Q: How does a nanobody grip a site that mixes exposed aromatic and greasy side chains with both acidic and basic ones, spread over helices and a loop? That is the problem posed by an ANR family transcriptional regulator from Budvicia aquatica.

Target sequence: MMSQRVLTWSGSNYSELARVAAEKERAHDWVEAITQWEQAAYMAKFPENRAWATARAEACRHRCAQTRRGLT

Starting nanobody: QVQLVESGGGLVQAGGSLRLSCTASGYTVSTYVNAWYRQAPGKERELVAAIFRSGSILYADSVKGRFTISRDNTKNTVSLQMDSLKPEDTAVYYCNAASLTSGSSSRSDFWGQGTQVTVSS

Here is the predicted structure of the unmutated complex.
Amino acid sequence: MMSQRVLTWSGSNYSELARVAAEKERAHDWVEAITQWEQAAYMAKFPENRAWATARAEACRHRCAQTRRGLT
Amino acid sequence: QVQLVESGGGLVQAGGSLRLSCTASGYTVSTYVNAWYRQAPGKERELVAAIFRSGSILYADSVKGRFTISRDNTKNTVSLQMDSLKPEDTAVYYCNAASLTSGSSSRSDFWGQGTQVTVSS
């Protein structure tokens, strides 16, 4: 059983959140990748970064759902 | 149309507790980032807590361990349990919902009218 991570707002910025999110995505750690991309999108100061992070979060959600159903 | 209605504010002594509630209509709370912000007189509005679609949560350092954000999808509500209150927590508290559409550069924020929380020493 894995407990839900609770993060504190203490100075993380888009670049660090997105870097970690991409690492998790490459490792197929879909649940953590979704979490990190969502937070990156929320923290994005530039519109293009927000667009990118939201798209990545949704892609990771799709992959997560496919893995759980045993498809692809 | 999206509407957010806060309740639960009031006057409380330091060390006390309050529970804020935000009822949403016009959207489903689970499809948005839901947050509480606060604004004290003469200060900028600041994020207190946010709950994401995934269920992950962020808290401001100043409230961690004392405040708990939660979401009830069946009642379409977002709540903030505030314990161990301090005079510095005195502010107007606002419920917020943020729409971050996949692939979009835009972000739409919806705000409640605010509820006053006053913590006396």

A: It has to cover the nonpolar surface while leaving polar groups with partners or water. Every structure and binding outcome here comes from computation rather than experiment. Numbering runs sequentially along each chain, not by an antibody scheme, and residues are the binder's unless marked as the target's. Mutations are made on the working design, the best so far.

Q: Take Y59R, L100K and G103L. In CDR2, Y59 touches target V6 and pairs backbones with target L7 and W9. In CDR3, L100 lies against target A41, Y42, R50 and T54, and G103's backbone hydrogen-bonds to target T54. Does this design lose affinity?

A: Yes, predicted affinity is lost. R59 keeps the backbone pairing, but K100 finds no lasting partner and L103 only grazes the helix. Lysine may be unwelcome near target R50, though the mutations are not separated.

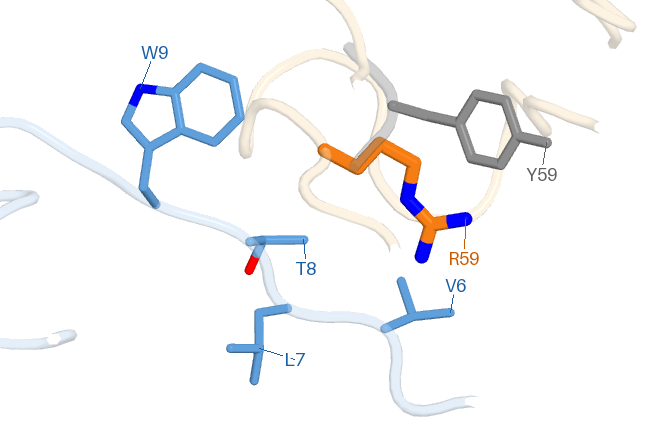
Y59R beside target V6, L7, T8 and W9, with the old side chain gray, the new one orange and target residues blue. In every panel, a dashed line is a polar contact in that particular model; the text goes by what most predictions agree on, which may be fewer bonds.

Q: R53 in CDR2 sits near another positive residue, target R61. Does R53E send binding up, down or leave it flat?

A: Flat, in the prediction, so it is not kept. E53 now lies near target E38, probably exchanging one repulsion for another.

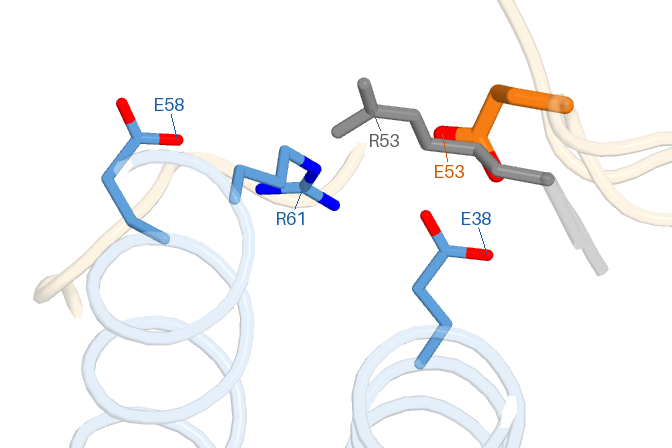
R53E with target E38, E58 and R61.

Q: Consider L100D, S104L and R107K in CDR3. L100 rests on the target patch around A41, S104 skims target R50, A51 and T54, and R107 lies against target Y42 and R50, hydrogen-bonding to that tyrosine's backbone. Is this affinity-enhancing, affinity-reducing or neutral?

A: Strongly affinity-reducing, as modelled. No reliable bound arrangement emerges, so contacts cannot explain it. Putting a charge in leucine's place is one plausible cost.

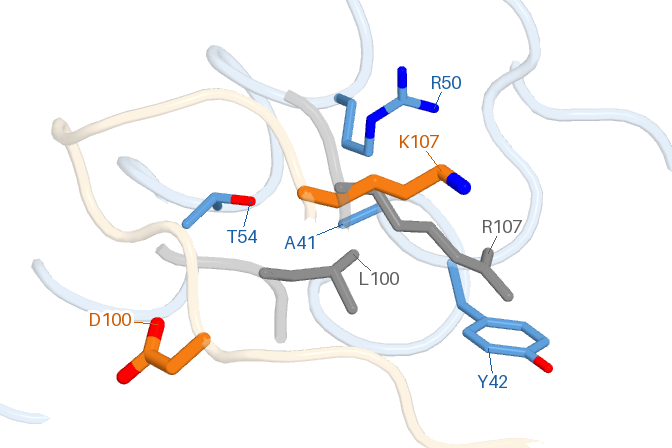
L100D and R107K with target A41, Y42, R50 and T54.

Q: S105 in CDR3 touches target P47, and its backbone hydrogen-bonds to target R50. Does S105G lose affinity?

A: No, it gains predicted affinity and becomes the working design. The backbone bond stays, while the contact with target P47 goes, as does L100's with target Y42. Contacts do not explain the gain; glycine may let the loop bend with less strain.

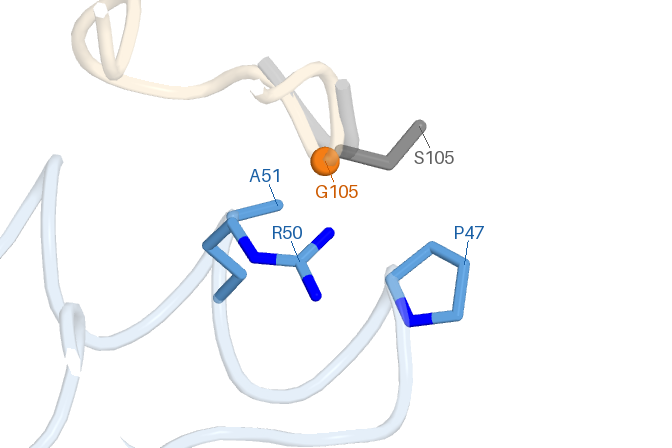
S105G with target P47, R50 and A51.

Q: L58 in CDR2 now rests against target L7, T8 and W9. Up, down or flat for L58M?

A: Predicted binding is flat, and leucine stays. Methionine reaches target W9, Q39 and M43, apparently an even trade of packing.

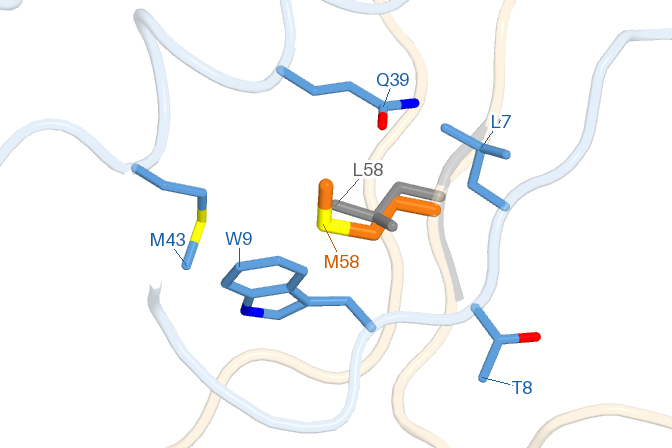
L58M with target L7, T8, W9, Q39 and M43.

Q: F52 in CDR2 lies across target E38, Q39 and Y42. How would you classify F52Y?

A: Affinity-reducing, by computation. Tyrosine keeps the same neighbours, and S56 even gains a hydrogen bond to target T35. The contacts offer no explanation, though shielding the added hydroxyl from water may be costly.

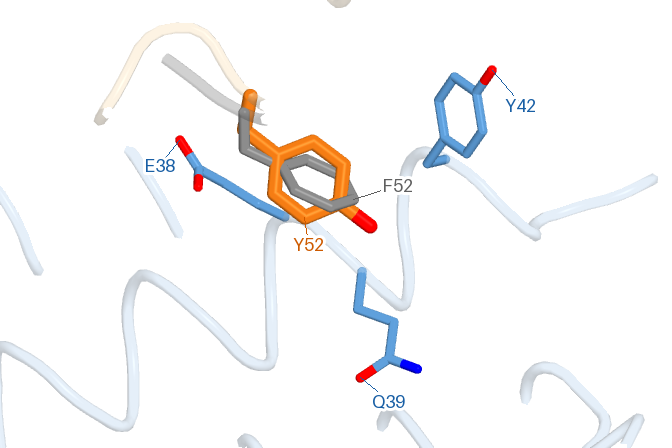
F52Y with target E38, Q39 and Y42.

Q: R53 is near target R61, S102 in CDR3 hydrogen-bonds to target T54's backbone, and S104 skims that helix. Do R53E, S102A and S104T together cost affinity?

A: Yes, modelled affinity falls. E53 approaches the like-charged target E38, A102 touches target T54, and T104 remains peripheral. Since R53E alone is neutral in the starting design, losing S102's hydroxyl is a reasonable suspect.

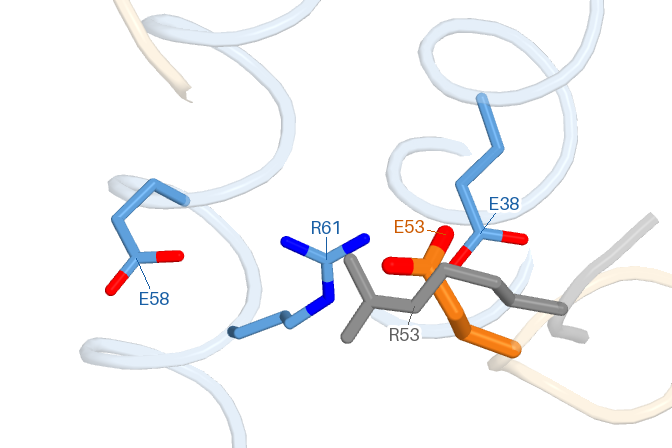
R53E beside target E38, E58 and R61.

Q: R53K keeps the positive charge near target R61. Is binding up, down or flat?

A: Down, in the prediction. K53 only brushes target E38, while L100, S102 and G103 all lose their hold on target T54. The cost may therefore be indirect, through the seating of CDR3.

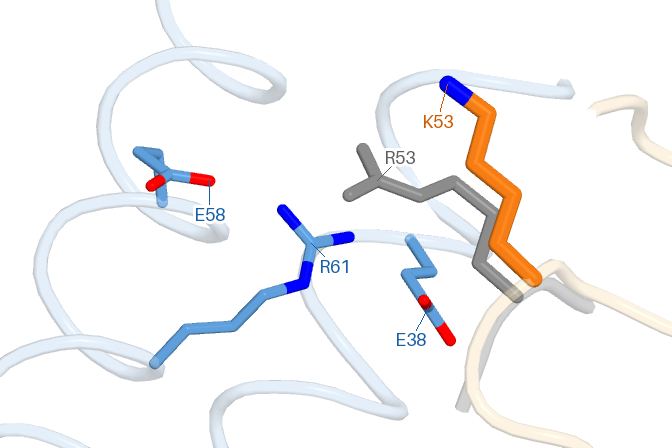
R53K with target E38, E58 and R61.

Q: Classify G103L alone, at the glycine whose backbone bonds to target T54.

A: It is predicted to be affinity-reducing. L103 settles on nothing, and L100 and S102 let go of target T54, although S102 meets target A55. Leucine seems to disturb the loop without enough in return.

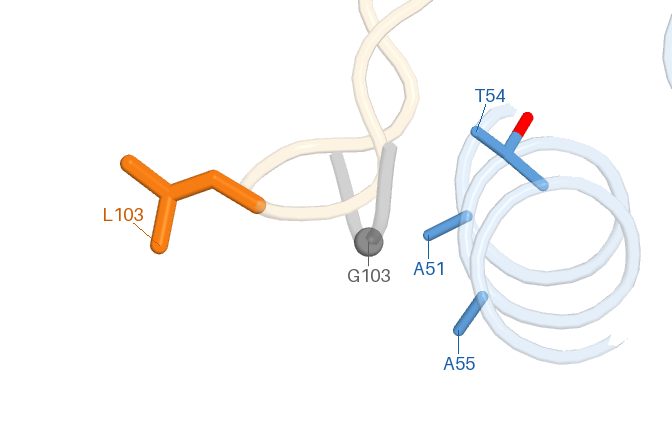
G103L with target A51, T54 and A55.

Q: S54 in CDR2 hydrogen-bonds to target E38 through backbone and side chain. Does S54Y lose affinity?

A: Yes, computed affinity drops. Tyrosine leans on target I34, E38 and R61, but those hydrogen bonds vanish, along with S102's bond to target T54. A small hydroxyl group probably serves the carboxylate better than broad packing does.

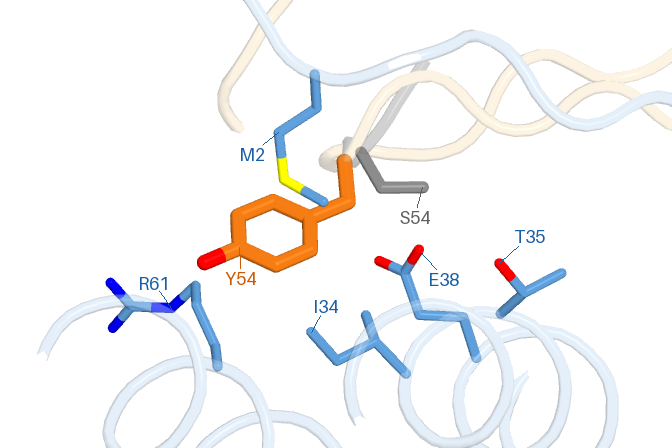
S54Y with target I34, T35, E38 and R61.

Q: F52 covers target E38, Q39 and Y42, Y59 touches target V6 and pairs with that loop's backbone, and G105 bonds to target R50. Up, down or flat for F52L, Y59S and G105N?

A: Far down, as modelled. L52 loses target Y42, S59 loses target V6, and N105 touches target P47. The backbone bonds at 59 and 105 survive, but L100 and S102 leave target T54. Lost aromatic packing and a stiffer loop could both contribute.

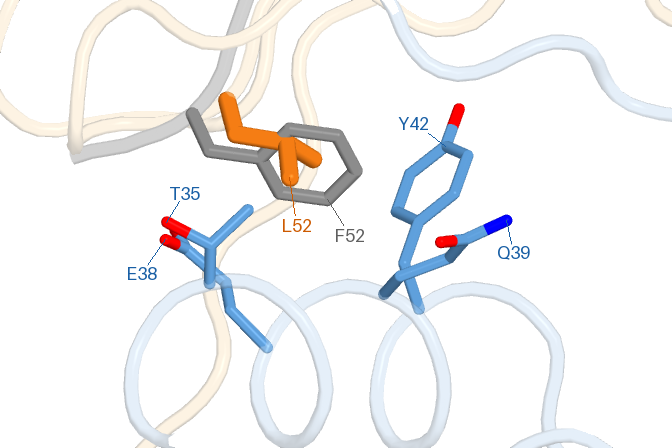
F52L with target T35, E38, Q39 and Y42.

Q: R53 neighbours target R61, L58 rests on target L7 through W9, and G103 bonds to target T54. Which class fits R53P, L58M and G103E?

A: Affinity-reducing, in the prediction. P53 grazes target E38, M58 meets target W9 and Q39, and E103 has no stable partner. L100 and S102 also release target T54. L58M alone is neutral, so suspicion falls on the proline or glutamate.

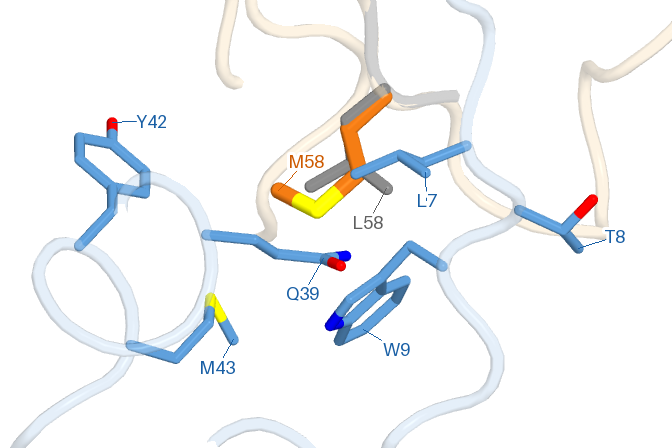
L58M with target L7, T8, W9, Q39, Y42 and M43.

Q: L100 touches target A41, R50 and T54, and both T101 and S102 hydrogen-bond to that threonine. Does a design with L100E, T101Y and S102L lose affinity?

A: Yes, a loss is predicted. E100 touches target R50 and hydrogen-bonds to target T54, but Y101 and L102 disengage and G103's bond goes. The new bond apparently cannot replace the old network.

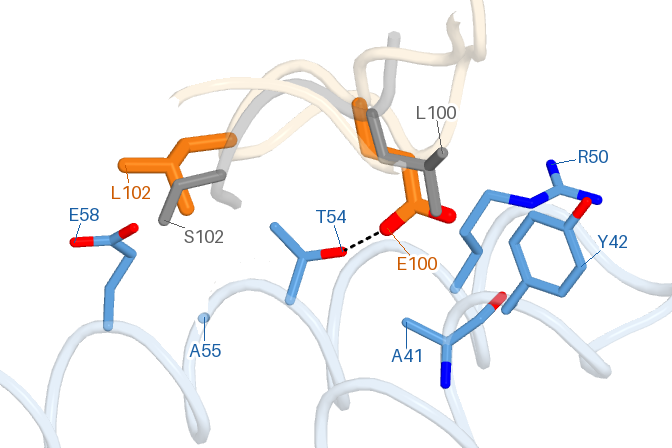
L100E and S102L with target A41, Y42, R50, T54, A55 and E58.

Q: I57 in CDR2 touches target Q4 and V6 and pairs backbones with target R5 and L7. L58 lies on target L7 through W9, and G103 bonds to target T54. Up, down or flat for I57T, L58M and G103R?

A: Up, by computation, and this becomes the working design. T57 gives up the pairing and just brushes target Q39, while M58 covers target W9, Q39 and M43. R103 has no settled contact, and L100 and S102 leave target T54. In the framework, E46 now touches target T8, L47 pairs backbones with it, and D61's backbone bonds to target S10. The target loop seems to find a better seat, though no single mutation can take the credit.

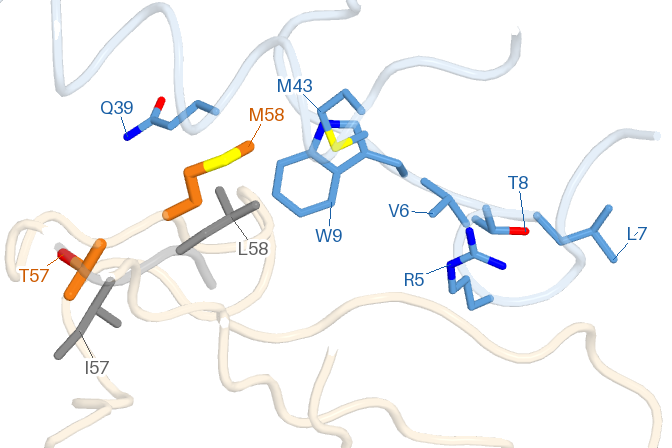
L58M and I57T with target R5 through W9, Q39 and M43.

Q: V33 in CDR1 touches target Y42, S102 now lacks a regular partner, and S104 skims target P47 and A51. Classify V33P, S102A and S104T.

A: Neutral, as modelled, and not carried forward. P33 and T104 keep similar contacts, A102 meets target T54 and A55, and N96 hydrogen-bonds to target Y42. The recent framework contacts with target T8 and the bond to target S10 disappear, perhaps cancelling those gains.

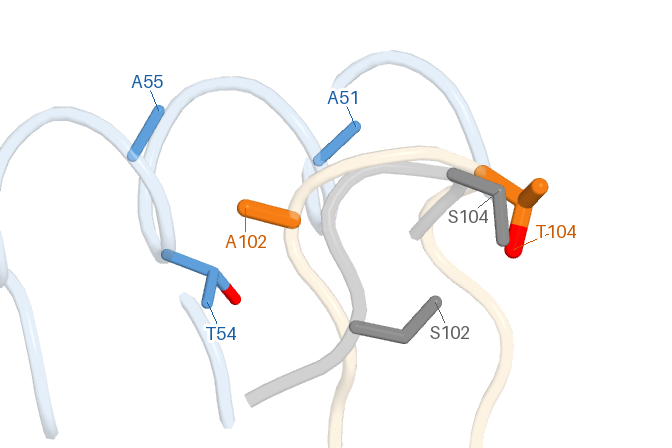
S102A and S104T with target A51, T54 and A55, the old binder laid onto the new pose.

Q: R53 now forms a salt bridge with target E58, still near target R61. T101 grazes target T54, and S102 is unengaged. Do R53E, T101S and S102A lose affinity?

A: No, predicted affinity is preserved, and the working design stands. E53 bridges to target R61, S101 stays marginal, and A102 meets target T54 and A55. Hydrogen bonds form to target W9 and E38, while the framework's hold on target T8 and bond to target S10 go. These exchanges seem to balance.

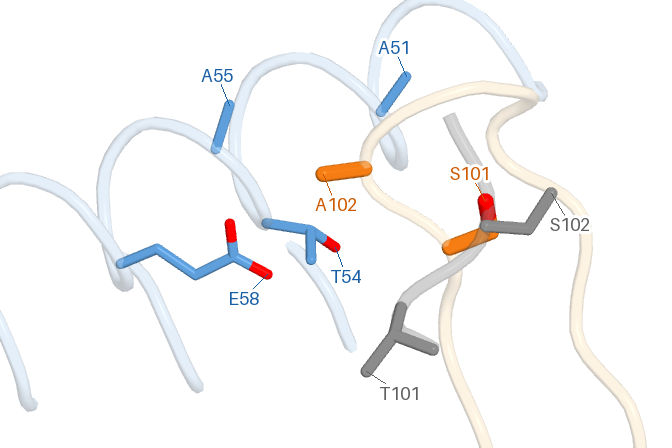
S102A and T101S with target A51, T54, A55 and E58, the old binder laid onto the new pose.

Q: L100 sits against target A41 and R50. Does L100F move binding up, down or leave it flat?

A: Down, in the prediction. The ring touches target Y42 and R50 but loses target A41, and the framework's target T8 contacts and bond to target S10 go. Shape probably matters here as well as greasiness.

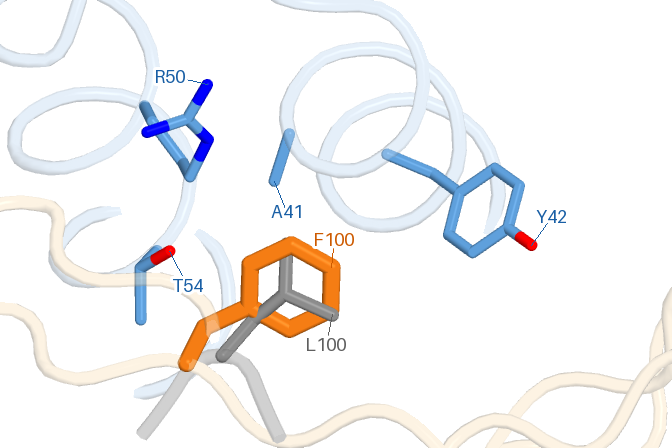
L100F with target A41, Y42, R50 and T54.

Q: R53 bridges to target E58, R103 has no fixed partner, and S104 skims target P47 and A51. How do R53K, R103P and S104E classify?

A: Strongly affinity-reducing, by computation. K53 loses the bridge but stays near target R61, P103 and E104 make only glancing contact, and the framework bonds to target T8 and S10 break. Uncompensated repulsion and a loop constrained by proline are possible causes.

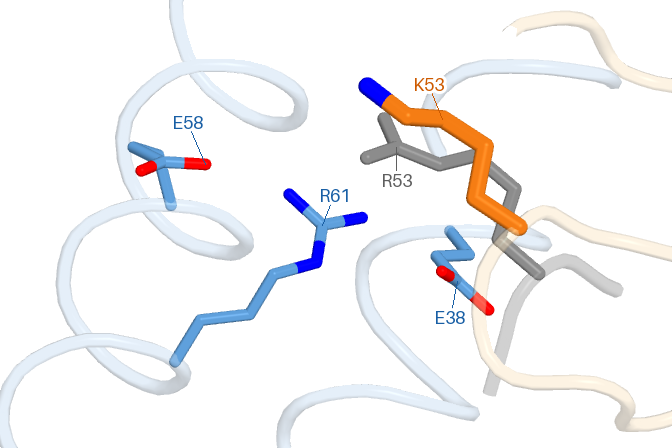
R53K beside target E38, E58 and R61.

Q: R53 pairs with target E58, L100 touches target A41 and R50, and D109 in CDR3 has no consistent contact. Do R53K, L100S and D109Y lose affinity?

A: Yes, the predicted loss is large. The binder shifts, K53 and S100 disengage, and Y109 only brushes target Y42. T101 meets target R50 and T54, but the target T8 contacts and S54's backbone bond to target E38 go. Removing supports in CDR2 and CDR3 together may unseat the binder.

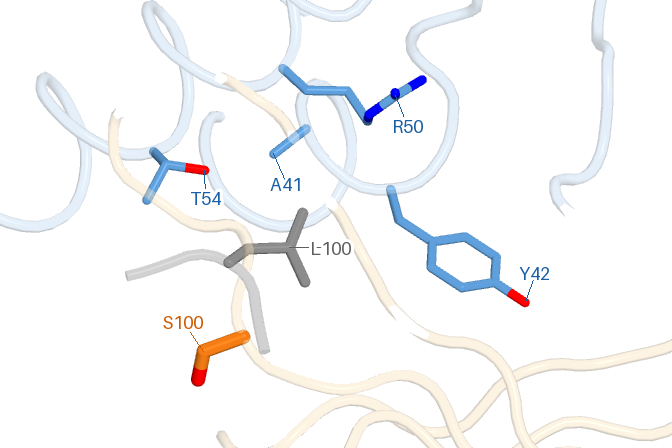
L100S with target A41, Y42, R50 and T54.

Q: Which design comes out best overall?

A: The one carrying I57T, M58 from L58M, G103R and S105G. It is predicted to bind far better than the start, with moderate confidence in the modelled interface.

Final sequence: QVQLVESGGGLVQAGGSLRLSCTASGYTVSTYVNAWYRQAPGKERELVAAIFRSGSTMYADSVKGRFTISRDNTKNTVSLQMDSLKPEDTAVYYCNAASLTSRSGSRSDFWGQGTQVTVSS

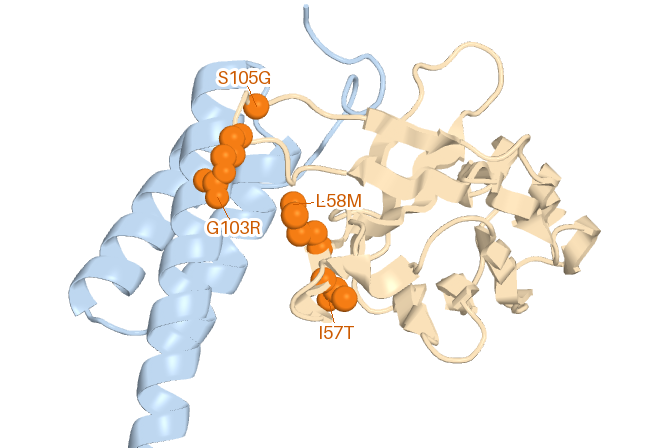
The whole final complex, target pale blue and binder pale orange, with side chains that differ from the start as orange spheres.

Q: What does this target want from a binder?

A: The predictions favor surrounding target Y42, with V33, L47 and F52 supplying nonpolar surface and Y37 and R107 supplying hydrogen bonds. They favor a small hydrogen-bond donor at 54 for target E38, leucine at 100 against target A41 and R50, and glycine at 105, whose backbone bonds to target R50. The target loop is held by the backbones of L47 and D61, with a hydrophobic residue at 58 against target W9. Position 53 faces mixed charges and accepts arginine or glutamate.

The predictions disfavor lysine at 53, tyrosine at 52 or 54, phenylalanine at 100 and leucine at 103, each tested alone. Charged residues or serine at 100 also fare poorly, though always alongside other mutations. Overall, they favor backbone hydrogen bonds and closely fitting side chains over added aromatic bulk.